# Tuning a helical minibinder against a DUF3168 protein

A lone arginine stands out on one face of the target, a DUF3168 domain-containing protein. It is the only positively charged side chain in a patch of strands and loops made up mostly of acidic and hydrophobic residues.

Target sequence, which may be one domain of the protein: MGPSIELQKLLYDTLRANTAIMAVVGGVYDRVPTSPYGTKNAYISFGPSDVVDDTADCVTSGIHSFQLDVWSKAVGQVEAKTIVDLIYRALHEQELVLTDNALAEIRVDFRRVFTDSDGLTTHGVASVTATIEEPEE

Starting minibinder, 63 residues long: MSPAERVELERRRRFATQFVRRILAELGRDPDDRRDLTAAQFASLTPPDQALYRRYKRLMAMN

Predicted structure:
Amino acid sequence: MGPSIELQKLLYDTLRANTAIMAVVGGVYDRVPTSPYGTKNAYISFGPSDVVDDTADCVTSGIHSFQLDVWSKAVGQVEAKTIVDLIYRALHEQELVLTDNALAEIRVDFRRVFTDSDGLTTHGVASVTATIEEPEE
Amino acid sequence: MSPAERVELERRRRFATQFVRRILAELGRDPDDRRDLTAAQFASLTPPDQALYRRYKRLMAMN
């Protein structure tokens, strides 16, 4: 499995396994469905991702960035801030394990919460950065 | 190396050491044992764990 695909699966599985997150979000989505909130006031979606090559000395490595988006229709910003902080605790510098690739480092480098342009939805952003080495064949 | 680069290197060393502690424990060795793996021990690791161990060695060799 390619490192970017495997990282997305790890992020998805880690967030879905987090009881505190899942108690407050309707789901975690790559493609946001028609009714993403379900019975909750928030959901998480995958935003943009990119990879910067970090290959050196016969070591195939990349620095992967993934944006996680939090969407909350709760009044105020407290719910979105709470979810962003839960994402941080679930991912930042945690010893998470990939199956096919080596997860050498994972960090949440950036967190931001603001009111969306509709004036009603709070948008949270967590930027995840991971260094992944591809094992030698 | 700048002071900021030194701080970052030391952070990476600490994180990599946690992976090595797990690897040593899985091999039945003391997690704080800093002797190199034997060739047989290294060969027994999964490809991802071999990569993590090699990264640890590279980080420790940096000046």

That arginine is target R107, and the site also includes D54, E93, E95, E105, E133 and the small alanines A102 and A104. Every structure and effect on binding here is computed, by predicting the complex and rating its interface, and none is measured. Each candidate is made from the baseline, the best design so far, and compared with it. The starting design has no reliably predicted position on the target.

## Side chains on helices 1 and 3

The first candidate, F19K+R58L, has lower predicted affinity than the starting design. It puts a positive charge on binder helix 1 and removes one from helix 3. Neither design can be placed with confidence, so contacts cannot explain the difference. The baseline stays.

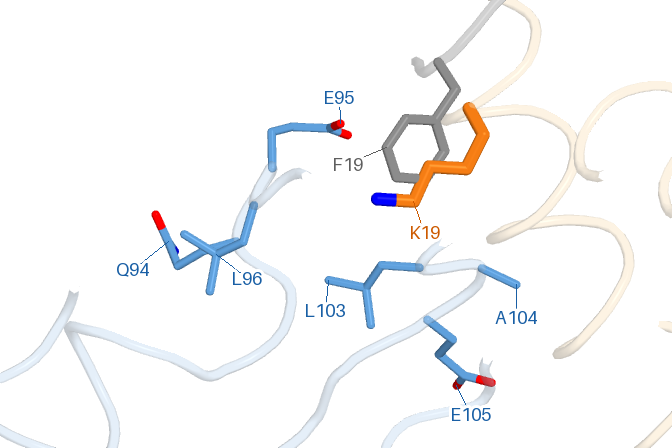
Binder mutation F19K, with the old side chain in gray, the new one in orange and target residues including E95, A104 and E105 in blue. Here and below, any dashes link polar atoms that lie close in one sampled model; the text counts only contacts that most of the models share.

P48Y, which exchanges a compact proline in binder helix 3 for a large aromatic residue, is also expected to hurt. The binder's placement is uncertain both before and after, leaving the cause open, and the mutation is dropped.

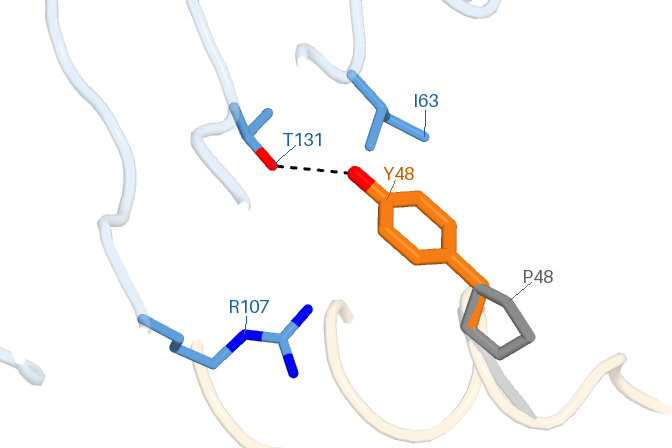
Binder mutation P48Y near target I63, R107 and T131, with the old binder laid onto the new pose.

With Q18R in helix 1, predicted binding is improved. The glutamine had no interpretable contacts, but the complex now takes a defined arrangement. Binder R18 donates a hydrogen bond to the backbone of target E93, and it lies against target E95 while forming a salt bridge with it. Arginine probably suits this acidic loop because it combines reach, positive charge and hydrogen bond donors. Q18R enters the baseline.

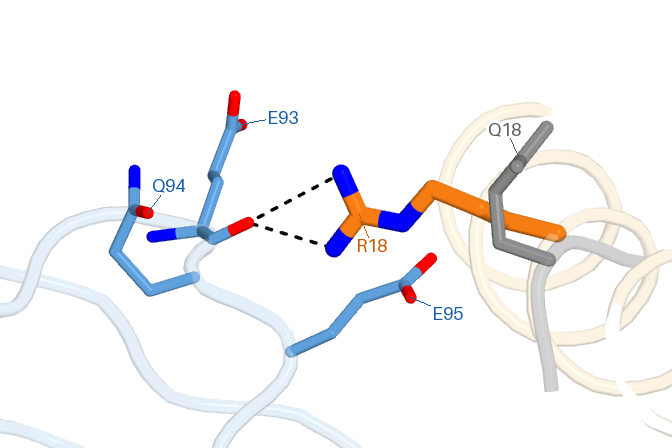
Binder mutation Q18R beside target E93, Q94 and E95.

## Along helix 1

R12F makes the modelled interaction much weaker. Binder R12 only grazes target E105, yet with phenylalanine the binder no longer has a dependable placement. So light a contact hardly explains the loss, although trading a positive charge for a hydrophobic ring near an acidic surface may contribute. R12 is kept.

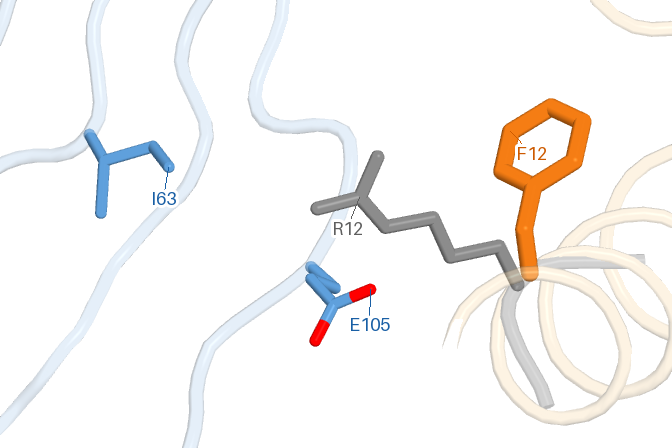
Binder mutation R12F near target I63 and E105, with the variant superimposed on the earlier design's pose.

For R22P, predicted affinity is far lower. Binder R22 makes only glancing contact with target E95, and the proline variant cannot be positioned reliably. The likely problem is the binder's own backbone: proline lacks the amide hydrogen that a helix needs, and could distort the stretch carrying R18. The baseline is unchanged.

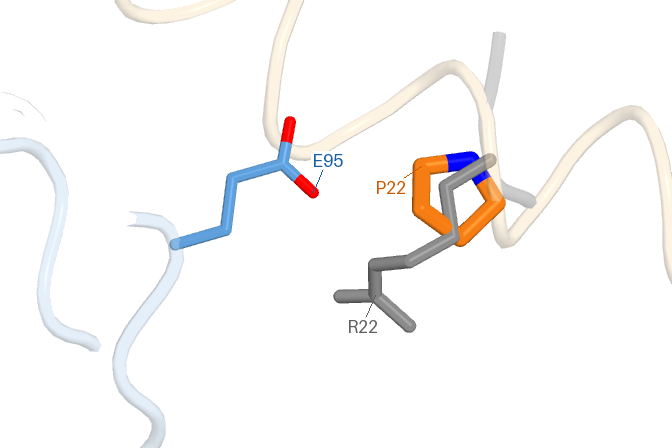
Binder mutation R22P near target E95, with the variant laid onto the earlier design's pose.

F19N makes the modelled interaction much stronger. Binder F19 had no consistent partner, whereas N19 forms a hydrogen bond to the backbone of target A104. Elsewhere on the helix, binder R12 gains a salt bridge with target D54.

A short, neutral amide can pair with exposed backbone on a strand, which phenylalanine cannot do, and it may let the whole helix settle more favorably. The lysine tried here earlier is longer and charged, but it came with another mutation on a different baseline, so that comparison is loose. The baseline becomes Q18R+F19N.

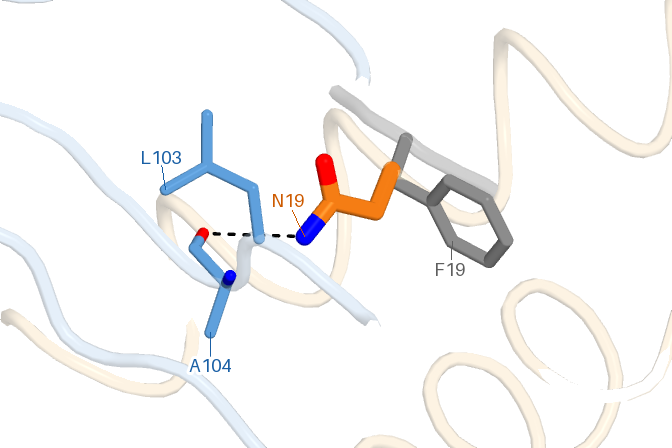
Binder mutation F19N beside target L103 and A104.

## The target's strands and their acidic rim

Predicted binding is sharply reduced by R11Q+R55K. In the baseline, binder R11 forms a salt bridge with target E105, despite sitting near the like charge of target R107. Binder R55, on helix 3, rests against target A104 and E133 and pairs with the charge of E133.

The candidate has no trustworthy bound arrangement. Glutamine removes a charge, while lysine keeps one but lacks arginine's broad, flat end group. Either change could be responsible, and both are discarded.

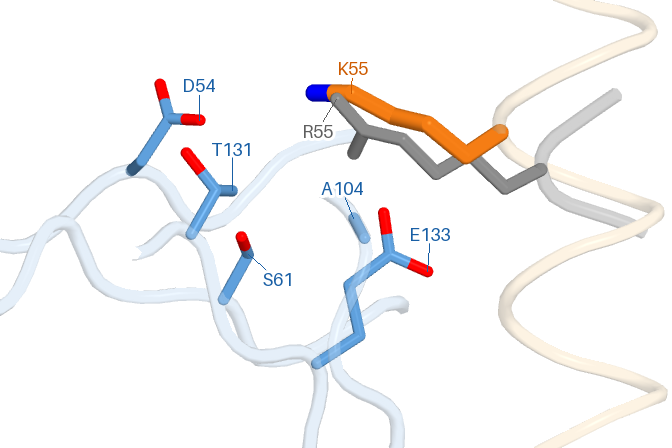
Binder mutation R55K among target D54, S61, A104, T131 and E133.

Q50R leaves predicted binding essentially unchanged. Binder Q50, on helix 3, has no regular target contact, and the arginine reaches a salt bridge with E137 at the end of the target chain. An ion pair with a presumably exposed, mobile terminus may barely repay the cost of displacing water and restricting motion. The baseline retains Q50.

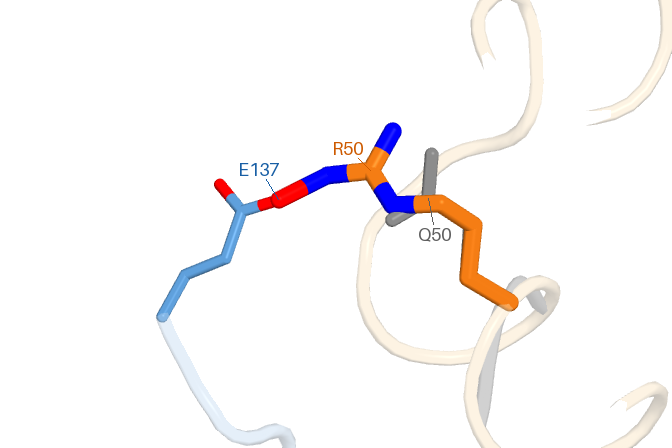
Binder mutation Q50R and target E137.

R18Y+L52F is expected to hurt badly. In this baseline, binder R18 hydrogen bonds to the backbone of target E93 and leans on target E95, while binder L52 covers target A102 and A104. With the aromatic replacements, the binding geometry becomes uncertain. Tyrosine gives up the charge facing the acidic loop, and phenylalanine may be too bulky for a close fit over the alanines. Their effects cannot be separated, and neither is kept.

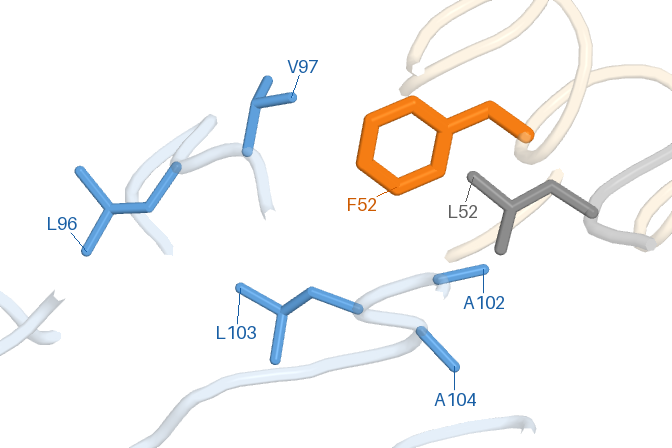
Binder mutation L52F near target residues including V97, A102 and A104.

The next candidate, F15H+R54N, has lower predicted affinity. Binder H15 lies against target E93 and E105, just as F15 did. However, binder R54 had a salt bridge with target E136, and N54 finds no lasting partner. The bridge from binder R12 to target D54 also disappears. Lost charge pairing is a plausible cause, though the histidine may share the responsibility. The baseline stands.

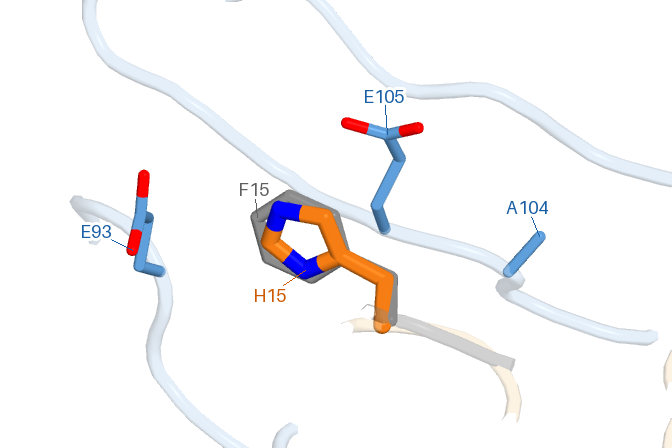
Binder mutation F15H beside target E93, A104 and E105.

With R11E+R55W, the modelled interaction gets far weaker. The salt bridges from binder R11 to target E105 and from binder R55 to target E133 are no longer possible, and no clear docking position emerges. Glutamate might complement target R107, but it would also face E105, while tryptophan brings bulk without charge. The pair is rejected. Both candidates that replace these arginines change them together, so their separate contributions remain unknown.

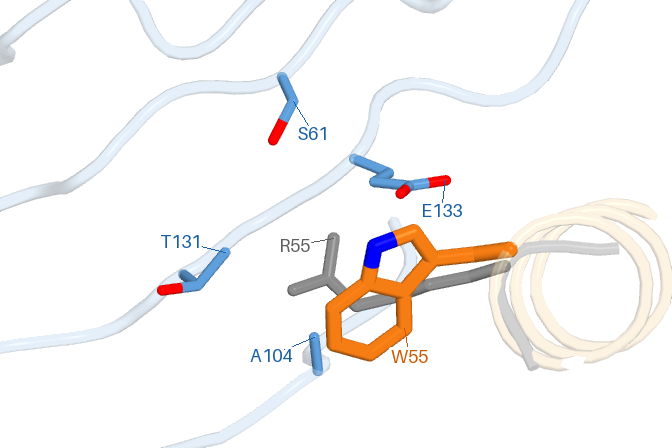
Binder mutation R55W near target S61, A104, T131 and E133, with the variant overlaid on the earlier design's pose.

## The flanks of helix 1 and the start of helix 3

V20H makes little difference to predicted affinity. Neither valine nor histidine at this helix 1 position steadily touches the target. Binder R14 gains a salt bridge with target E93, showing again that an extra ion pair need not improve predicted binding. V20 stays in the baseline.

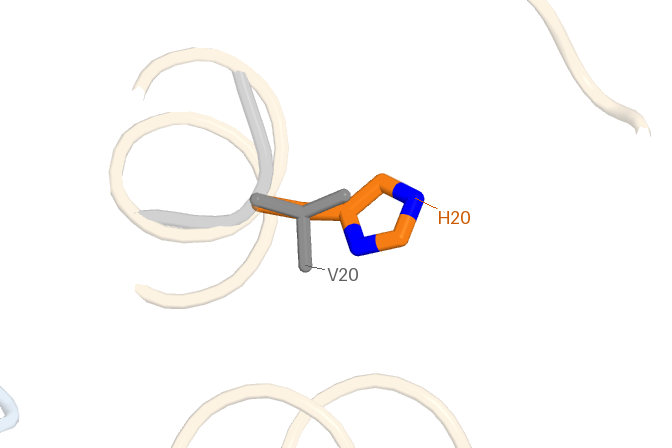
Binder mutation V20H, with no target residue close enough to be drawn.

P47R+P48F greatly reduces predicted binding. In the baseline, both binder prolines touch target P135, and P48 also nestles against target D100, N101 and A102. Once they are replaced, the binder's position is poorly defined. Their compact, rigid rings probably fit these loops and shape the start of helix 3, where proline is much better tolerated than within a helix. Both are retained.

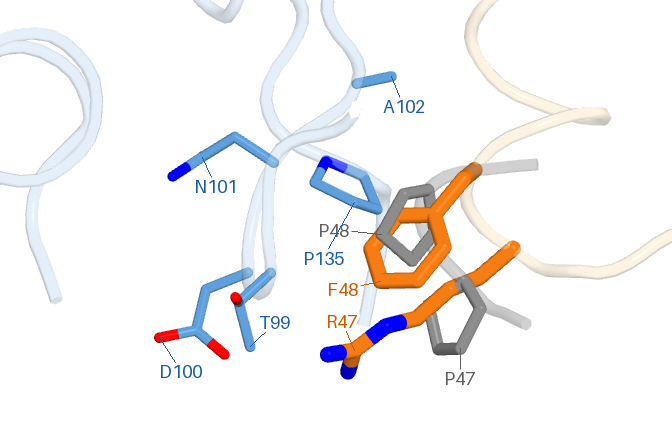
Binder mutations P47R+P48F near target T99, D100, N101, A102 and P135.

E8T+Q50R raises predicted affinity. Neither binder position has a persistent target contact before or after, and the bridge to target E137 seen with Q50R alone is not maintained. The new contacts lie elsewhere, as binder R11 and F15 now both press against target R107.

Direct contacts at the mutated positions therefore do not explain the gain. Both mutations make the binder's net charge more positive, which may suit the acidic site. Since Q50R alone was neutral on the same baseline, E8T appears to matter, either by itself or in combination. Both are carried forward.

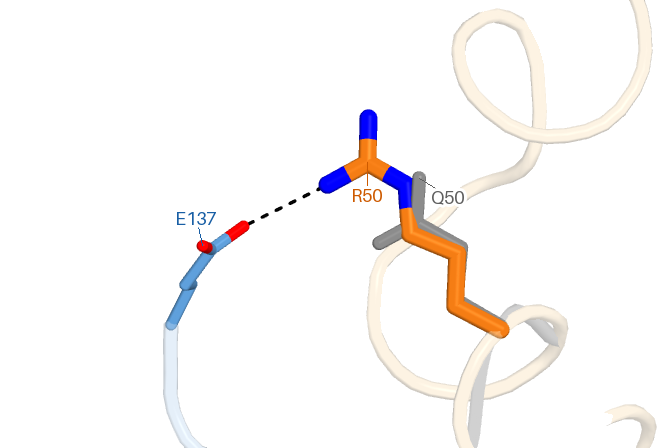
Binder mutation Q50R, shown with target E137.

Predicted affinity is much lower for V20M+P48R. Binder V20 has no stable target partner, whereas P48 fits against target D100, N101, A102 and P135. The candidate cannot be docked with any certainty. Position 20 tolerated histidine, so suspicion falls on the long arginine replacing proline, although methionine is not tested alone. Neither mutation is adopted.

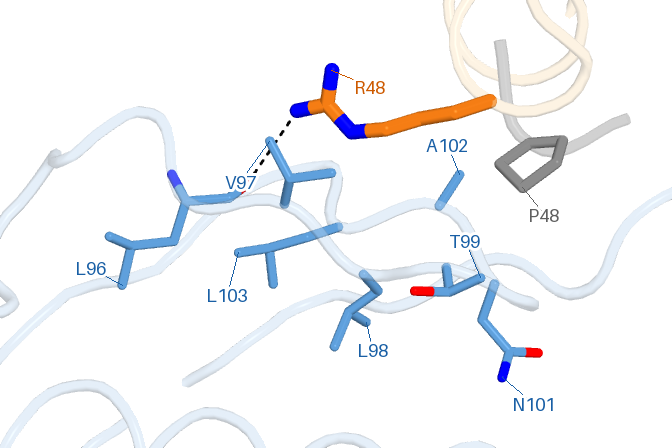
Binder mutation P48R near target residues including V97, T99, N101 and A102.

With A4E, predicted binding stays about the same. This position, early in binder helix 1, has no sustained target contact as alanine or as glutamate. The added negative charge seems to cost little, suggesting that location matters beyond net charge. The baseline keeps A4.

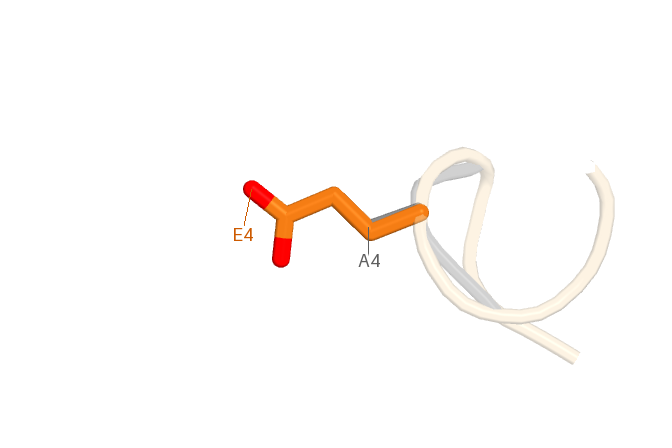
Binder mutation A4E, with no target residue near enough to show.

## The interface as a whole

The best design overall is E8T+Q18R+F19N+Q50R. Its predicted affinity is far higher than that of the starting design, and its interface is modelled with confidence.

Final sequence: MSPAERVTLERRRRFATRNVRRILAELGRDPDDRRDLTAAQFASLTPPDRALYRRYKRLMAMN

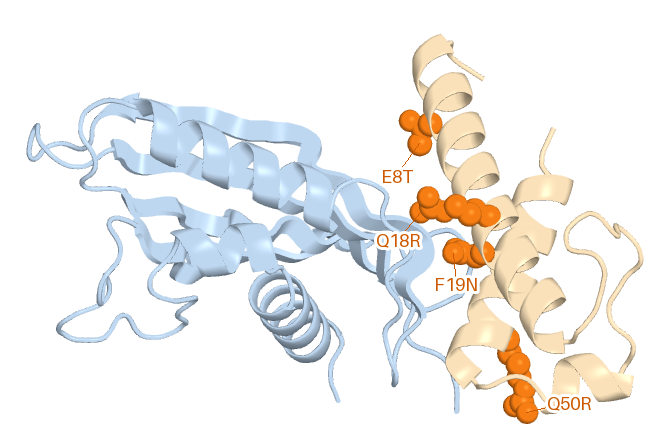
The whole final complex, with the target in pale blue, the binder in pale orange and the side chains that differ from the start as orange spheres.

On binder helix 1, the predictions favor arginines that reach the target's acids: R11 to target E105, R12 to target D54, and R18 to target E95 and the backbone of E93. They also favor a small polar side chain at binder position 19, where asparagine bonds to the backbone of target A104 and gives the largest predicted gain. Binder F15 supplies a ring against target E93, E105 and R107, and binder R22 rests on target V97.

On helix 3, the favored pattern is compact packing followed by positive charge. Binder P47 and P48 meet the target's loops around P135, and binder L52 covers target A102 and A104. Binder R55 and R58 both pair with target E133, with R58 also touching target V59. Much of the evidence for this helix comes from paired mutations, so it supports the pattern more firmly than any single residue.

The predictions argue against removing the interface arginines, putting proline within helix 1, or introducing bulky side chains at the closely packed positions of helix 3. Extra salt bridges at the rim are expected to add little by themselves. What they favor is positive charge facing the central acids, hydrogen bonds to exposed target backbone, and a close nonpolar fit over the target's alanines and neighboring loops.